Mutating a nanobody against bacterial PurS

The target is PurS, a subunit of bacterial phosphoribosylformylglycinamidine synthase, an enzyme of purine biosynthesis. The binder is a 126-residue nanobody, numbered sequentially rather than by an antibody scheme.

Target sequence: MLKAKVNVTLKKSILDPQGSAVEKALRSMDYPVHSVRIGKFMEVTLNEESKEKATQVMDEICRKLLSNPVIEDYTFELED

Starting nanobody: QVQLQESGGGLVQAGGSLRLSCAASGSSRVIYYMGWYRQAPGKEREFVAGINILGGAAYADSVKGRFTISRDNAKNTVYLQMNSLKPEDTAVYYCAVALTWRQGRVPQGEEYYDYWGQGTQVTVSS

Here is the predicted structure of the unmutated complex.
């Protein structure tokens, strides 16, 4: 089975209220933090043995379900 | 952990051809992008060509029509066929690979490539 490690993050132009809340909290504790942005990490285990087919499947599910392509970017790595 | 072994460089007359090869070994992760950069003396290293695991390729404008990139996924090997070589193509050519899928688009910035070869010299004499 192949395992995909997926990162989904908001596009830079999109407001991140959760990140801003953490950022404010850190500054109130006197940490020298300029900004915080929060993303999602997912591990997906696939029943596909073909690396090329698994890449196509992962790209499709990232576009259709695991991210919102209007406001988010995604990347993934695939390993045996 | 990934090791890159380049070969195929050398001296060739203008108008000639060379074929570069680069074999990647030691990776448990899928190599999504393989590519070539070059650096002439006194210049910054520049993108030449890159190819994704599905066969999509990108080329620098200066080499389009003369260079062809290809890869053999079973061998984790990338090839650069260089035809109609010019003295301006003289440089050290570096193989580079990237392990992160970025929506299929071949990255052209050096920061996106995870592992680099030691380089092979290509010299085109006039």
């Amino acid at each position: 089975m192949l395992k995909a490690k997926v990162n989904v993050t908001l596009k830079k132009s999109i407001l991140d209220p959760q990140g801003s809340a953490v950022e404010k909290a850190l500054r109130s504790m006197d940490y020298p933090v300029h900004s915080v942005r929060i993303g999602k990490f997912m591990e997906v285990t696939l029943n596909e043995e073909s690396k090329e087919k698994a890449t196509q499947v992962m790209d499709e599910i990232c576009r259709k379900l695991l991210s919102n392509p209007v406001i988010e970017d995604y990347t993934f790595e695939l390993e045996d | 952990q990934v090791q890159l072994q380049e070969s195929g460089g050398g001296l060739v007359q203008a108008g000639g051809s060379l074929r570069l090869s680069c074999a990647a070994s030691g990776s448990s992760r899928v190599i999504y992008y393989m590519g070539w950069y070059r650096q002439a003396p006194g210049k910054e290293r520049e993108f030449v060509a890159g190819i994704n695991i599905l066969g999509g390729a990108a080329y620098a404008d200066s080499v389009k029509g003369r260079f062809t990139i290809s890869r053999d996924n079973a061998k984790n090997t990338v090839y650069l066929q260089m035809n109609s070589l010019k003295p301006e193509d003289t440089a050290v050519y570096y193989c580079a690979v990237a392990l992160t899928w970025r929506q299929g688009r071949v990255p052209q910035g050096e920061e996106y490539y995870d592992y680099w070869g030691q380089g092979t010299q290509v010299t085109v004499s006039s």

The site on PurS combines a helix, bearing K51, E52, T55, Q56 and D59, with a strand running from Y74 to E79 and the loop residue D80. All structures and outcomes here are computed predictions, plausible but untested by experiment.

In the starting nanobody's CDR1 loop, S28 and V30 form backbone hydrogen bonds with target D80 and L78, R29 makes a salt bridge with target E77, and Y32 touches both helix and strand. L54 in CDR2 and framework N73 meet the helix. In CDR3, T100 and Q103 lie against the strand, while W101 spans strand and helix. Each mutant is compared with its parent, the best design up to that point.

If Y32→R is made, the nanobody is predicted to bind far worse. The tyrosine hydrogen-bonds to target T55 and rests against T55, F76, E77 and L78, whereas arginine keeps only L78. Binder I53 picks up target T55, but binder S28 loses its backbone bond. A flexible, charged side chain probably suits this partly nonpolar patch poorly, despite the acidic residues nearby. The mutation is dropped.

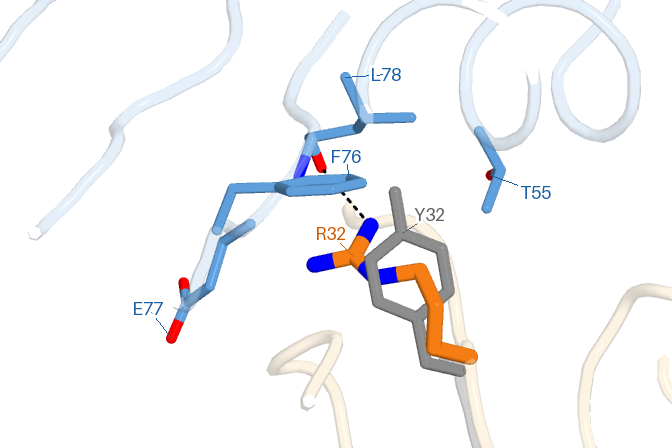
Y32→R beside target T55, F76, E77 and L78, with the old side chain gray, the new one orange and target residues blue. Here and below, any dashes link polar atoms that lie close in one sampled model; the text follows the consensus of the predictions, so the two can differ.

Q103→Y leaves the nanobody a weaker binder in the model. Either side chain lies against target Y74, so the ring finds no new partner, while binder R29 and Y32 lose their packing with target E79 and E77, respectively. The bulkier residue may shift how the nanobody sits along the strand. Q103 stays.

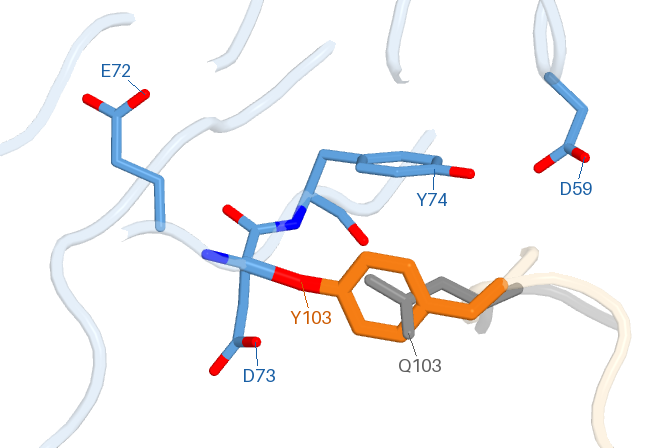
Q103→Y with target D59, E72, D73 and Y74.

Bearing S28→H + Q103→E, the nanobody binds with about the same predicted strength. H28 gives up the backbone bond to target D80. E103 still meets target Y74 and bonds to its backbone, but sits near the like charge of target D73. These effects may cancel, or each may be small. The parent is retained.

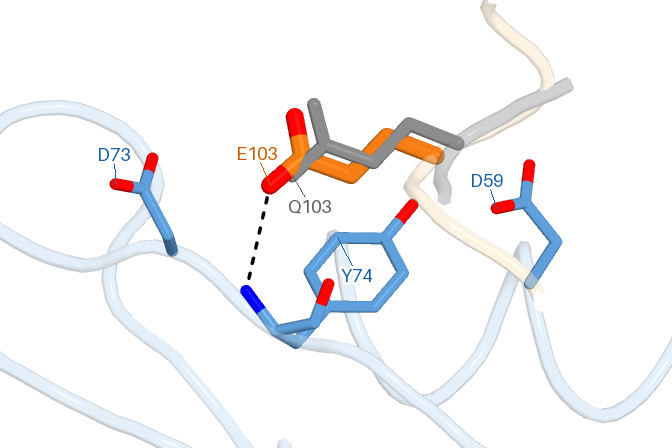
Q103→E with target D59, D73 and Y74.

The S28→G + R29→K mutant is expected to associate with PurS about as readily as the parent. Lysine preserves the salt bridge to target E77, although the packing with E79 goes, as does the bond from binder position 28 to target D80. Those peripheral contacts seem dispensable. Neither mutation is carried forward.

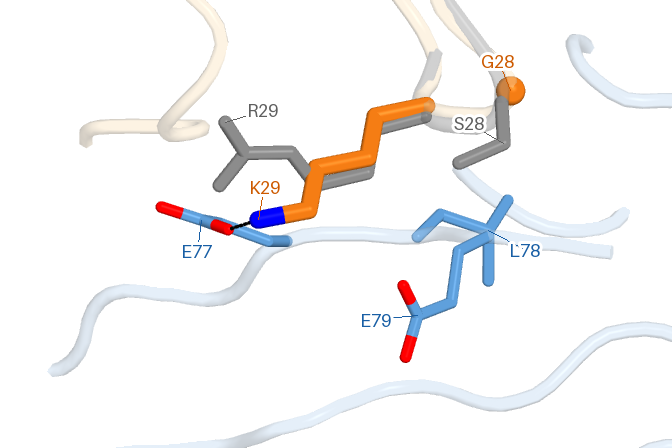
S28→G + R29→K with target E77, L78 and E79.

L54→F tightens the nanobody's predicted hold on the target. Leucine touches E52 and Q56 on the target helix, and phenylalanine reaches T55 as well. The broad ring plausibly covers more of the helix, since even polar side chains offer carbon atoms to pack against. The gain comes despite losing the hydrogen bond from binder N73 to target E52. This mutant becomes the parent.

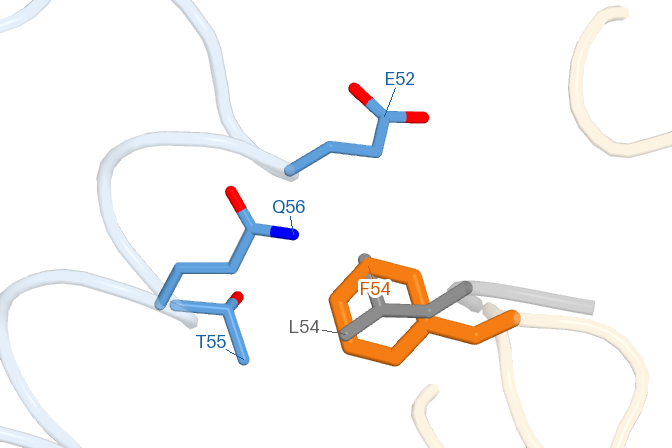
L54→F with target E52, T55 and Q56.

The T100→H + W101→I mutant should bind far less tightly than the parent. In the parent, T100 touches target T75 and hydrogen-bonds to E77. W101 lies against target T55 and F76, hydrogen-bonds to D59 and pairs its backbone with that of F76. The mutant cannot be placed reliably on PurS and is discarded. Isoleucine lacks both tryptophan's flat surface and its ring NH, making it a reasonable suspect, but the two mutations are not tested separately.

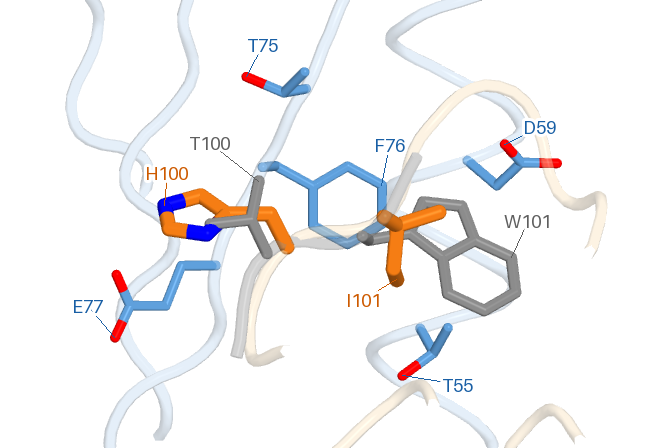
T100→H + W101→I with target T55, D59, T75, F76 and E77.

If Y32→K + T100→H is introduced, computed binding is much worse. K32 still reaches target T55, F76 and L78 but loses the hydrogen bond to T55. H100 leans on target F76 and E77, giving up threonine's contact with T75 and its bond to E77. As with arginine, a positive charge at binder position 32 may be costly, although histidine could share the blame. The parent stands.

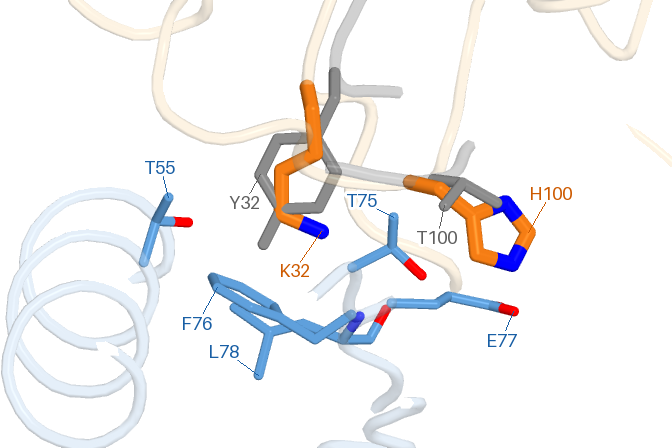
Y32→K + T100→H with target T55, T75, F76, E77 and L78.

S28→W leaves the nanobody, by prediction, about as good a binder. The bond to target D80 persists, since it uses only backbone atoms, and the large ring adds no contact. This side chain appears to matter little, and serine is kept.

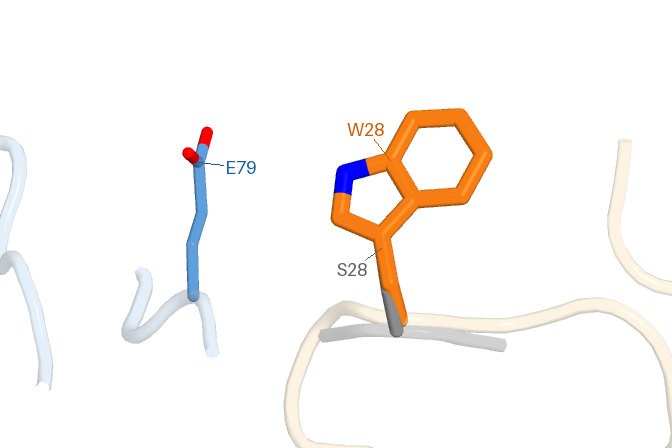
S28→W with target E79.

With V30→R + T100→N, the nanobody is modelled as binding far less strongly. V30 normally nestles against target K51 and L78 while its backbone pairs with L78, and T100 meets target T75 and E77. No dependable bound arrangement emerges, so the new contacts are unknown. Arginine may crowd the valine's space and repel target K51, though an effect of asparagine cannot be excluded. Both are dropped.

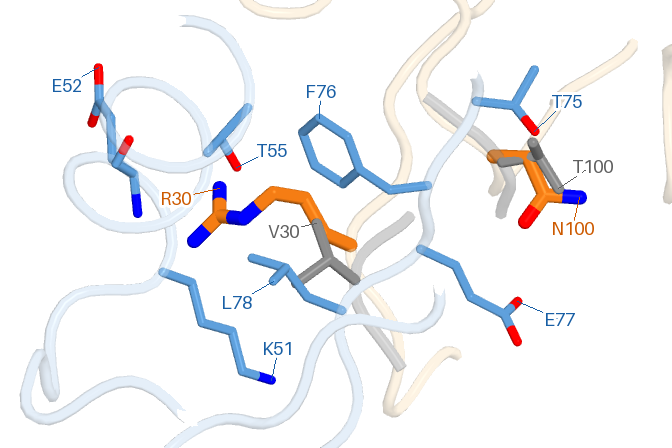
V30→R + T100→N with target K51, E52, T55 and T75 through L78.

The F54→V mutant is predicted to associate less readily than the parent. Valine makes no lasting contact with the target, where phenylalanine covers E52, T55 and Q56. A new hydrogen bond from binder S28 to target E79 does not make up the difference. Being hydrophobic seems insufficient at position 54 if the side chain is too short to reach the helix. F54 stays.

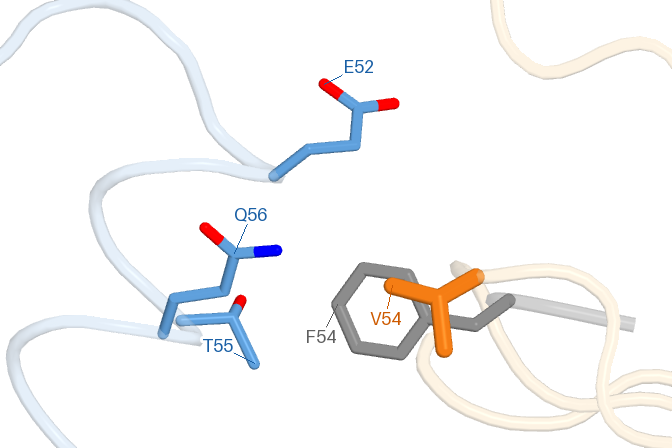
F54→V with target E52, T55 and Q56.

F54→S + R102→D loosens the computed hold on PurS. Serine, like valine, fails to engage the helix. D102 settles against target T75, which arginine only grazes, while binder Q103 loses a hydrogen bond it makes in this parent to the backbone of target Y74. The result fits a need for reach at position 54, though the aspartate's share is unknown. The parent is unchanged.

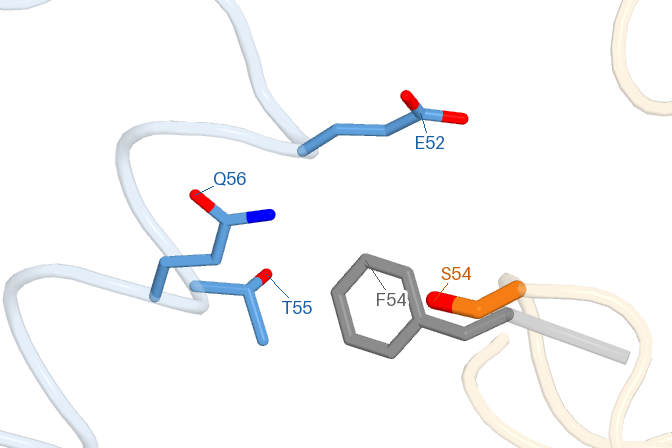
F54→S with target E52, T55 and Q56.

The Y32→T + T100→K mutant should bind about as well as the parent. T32 has no stable target contact, and K100 lies along target T75 and E77 without threonine's hydrogen bond. Meanwhile, binder I53 comes against target E52 and T55, and binder N73 regains its bond to E52, which may compensate. Since tyrosine can be spared here, the earlier results with arginine and lysine at position 32 probably reflect more than a missing ring. The pair is not adopted.

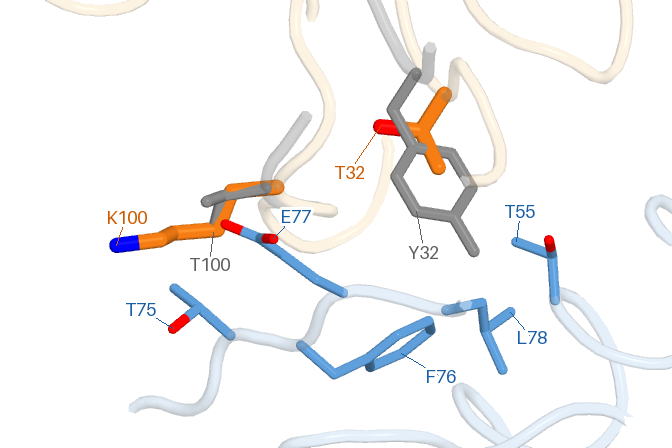
Y32→T + T100→K with target T55, T75, F76, E77 and L78.

If Y32→L + Q103→G is made, the nanobody is expected to bind better. L32 touches only target T55, and G103 gives up target Y74 and merely brushes D59. Again binder I53 gains target E52 and T55, and binder N73 bonds to E52. Both mutated positions lose contacts, so their own interactions do not explain the gain. Smaller residues may let the nanobody settle against the helix. Both mutations pass into the new parent.

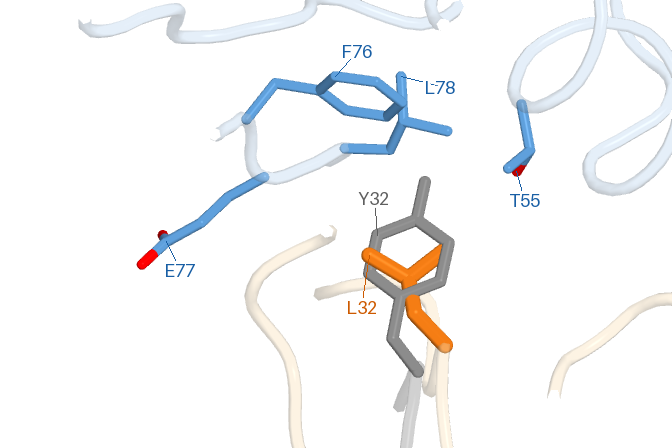
Y32→L with target T55, F76, E77 and L78.

S28→G + L99→M yields a binder of roughly equal predicted strength. G28 restores the backbone bond to target D80, which this parent lacks, while binder R29 slips off target E79. Methionine, like leucine, only skims target F76 and E77. Neither mutation is kept.

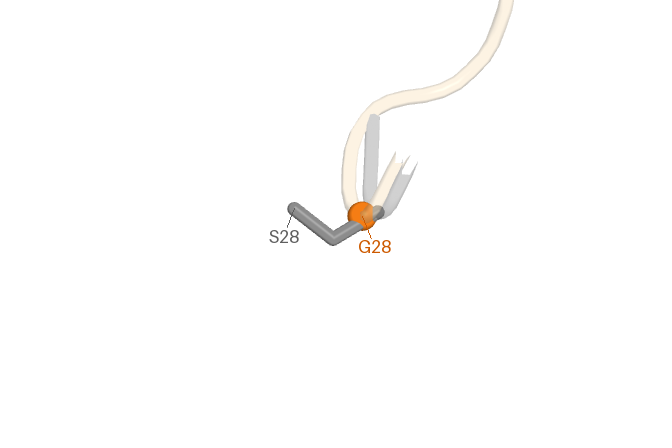
S28→G, with no target residue near enough to draw.

Carrying S28→T, the nanobody binds with essentially unchanged strength in the model. Serine and threonine both make only glancing contact with target E79 and D80, consistent with a tolerant position at the rim of the interface. The parent remains.

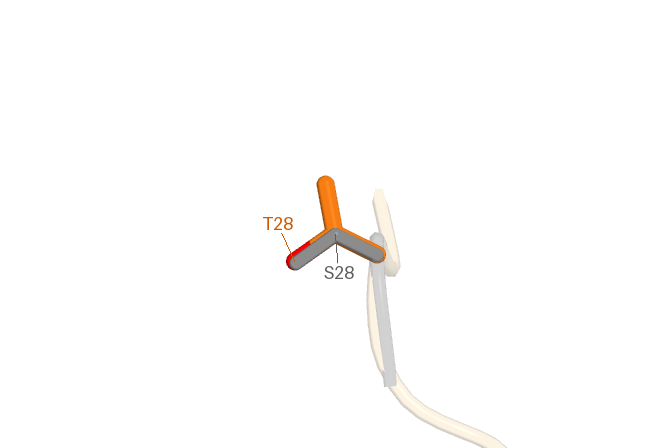
S28→T, with no target residue close enough to appear.

The L32→F + F54→L mutant is computed to associate more readily than the parent. F32 extends from target T55 to F76, E77 and L78, covering the original tyrosine's patch without a hydroxyl. L54 keeps target E52 and Q56 but releases T55. Binder R29 adds packing against target E77, while binder T100 loses its bond to E77 and binder I53 leaves target E52. The ring at position 32 may more than repay the smaller residue at 54, but neither is isolated in this background. This mutant becomes the parent.

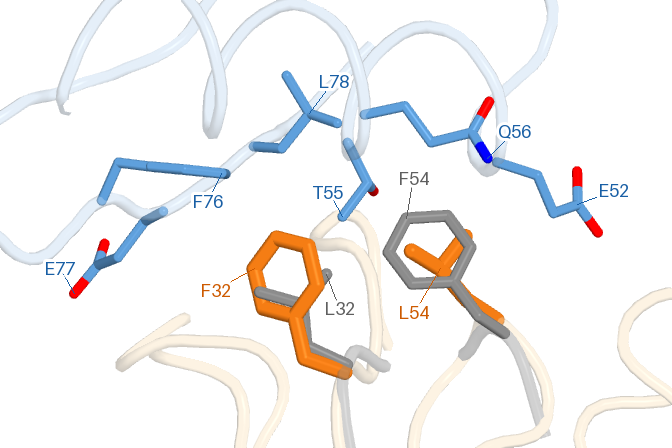
L32→F + F54→L with target E52, T55, Q56, F76, E77 and L78.

R29→K leaves the predicted hold about as it was. Lysine keeps both the salt bridge and the packing with target E77 and loses only E79. Either positive side chain seems to serve, and arginine is retained.

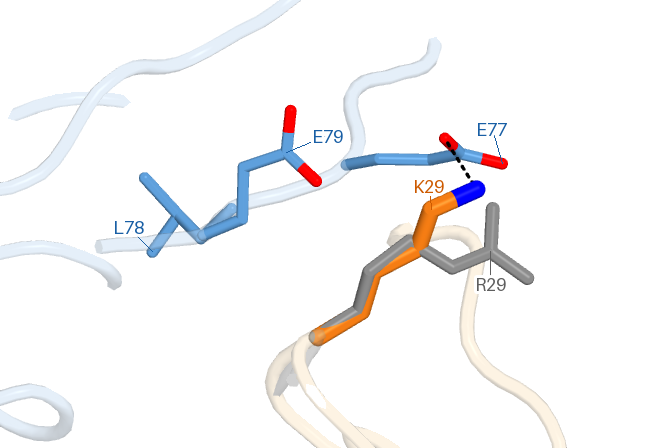
R29→K with target E77, L78 and E79.

The best design overall is the one produced by L32→F + F54→L. Because position 54 has returned to leucine, it differs from the start only by Y32→F + Q103→G. It is predicted to bind far better than the starting nanobody, and its interface is modelled with confidence.

Final nanobody: QVQLQESGGGLVQAGGSLRLSCAASGSSRVIFYMGWYRQAPGKEREFVAGINILGGAAYADSVKGRFTISRDNAKNTVYLQMNSLKPEDTAVYYCAVALTWRGGRVPQGEEYYDYWGQGTQVTVSS

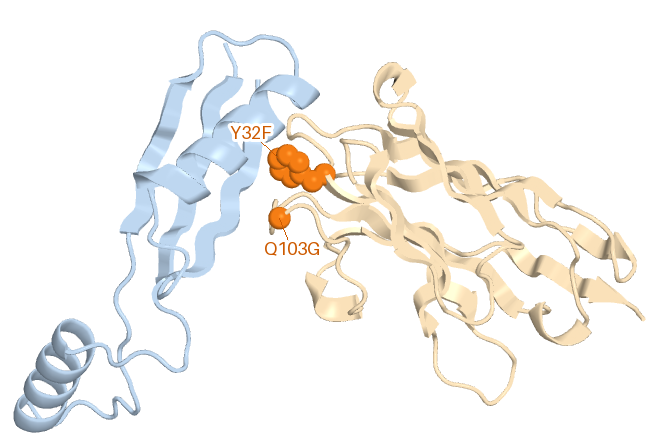
The whole final complex, with the target pale blue, the binder pale orange and the side chains that differ from the start as orange spheres.

The predictions favor a binder that grips the PurS helix and strand together. Binder V30 and W101 pair their backbones with target L78 and F76 while also reaching the helix, so a compact hydrophobic residue at 30 and tryptophan at 101 look worth preserving, although each is changed only alongside T100. Position 32 favors an uncharged residue, with phenylalanine in the best design, and position 29 can face target E77 with arginine or lysine. Along the helix, binder I53 and N73 are joined by position 54, which does best with a hydrophobic side chain as long as leucine or phenylalanine. Glycine at 103 belongs to the best combination, and position 28 accepts small and large residues alike.

The predictions argue against a positive charge at binder position 32, a short side chain at 54, tyrosine at 103, and the paired replacements of V30 or W101 with T100 seen here. Although the site is rich in acidic residues, it appears to reward well-fitted nonpolar packing more than added positive charge.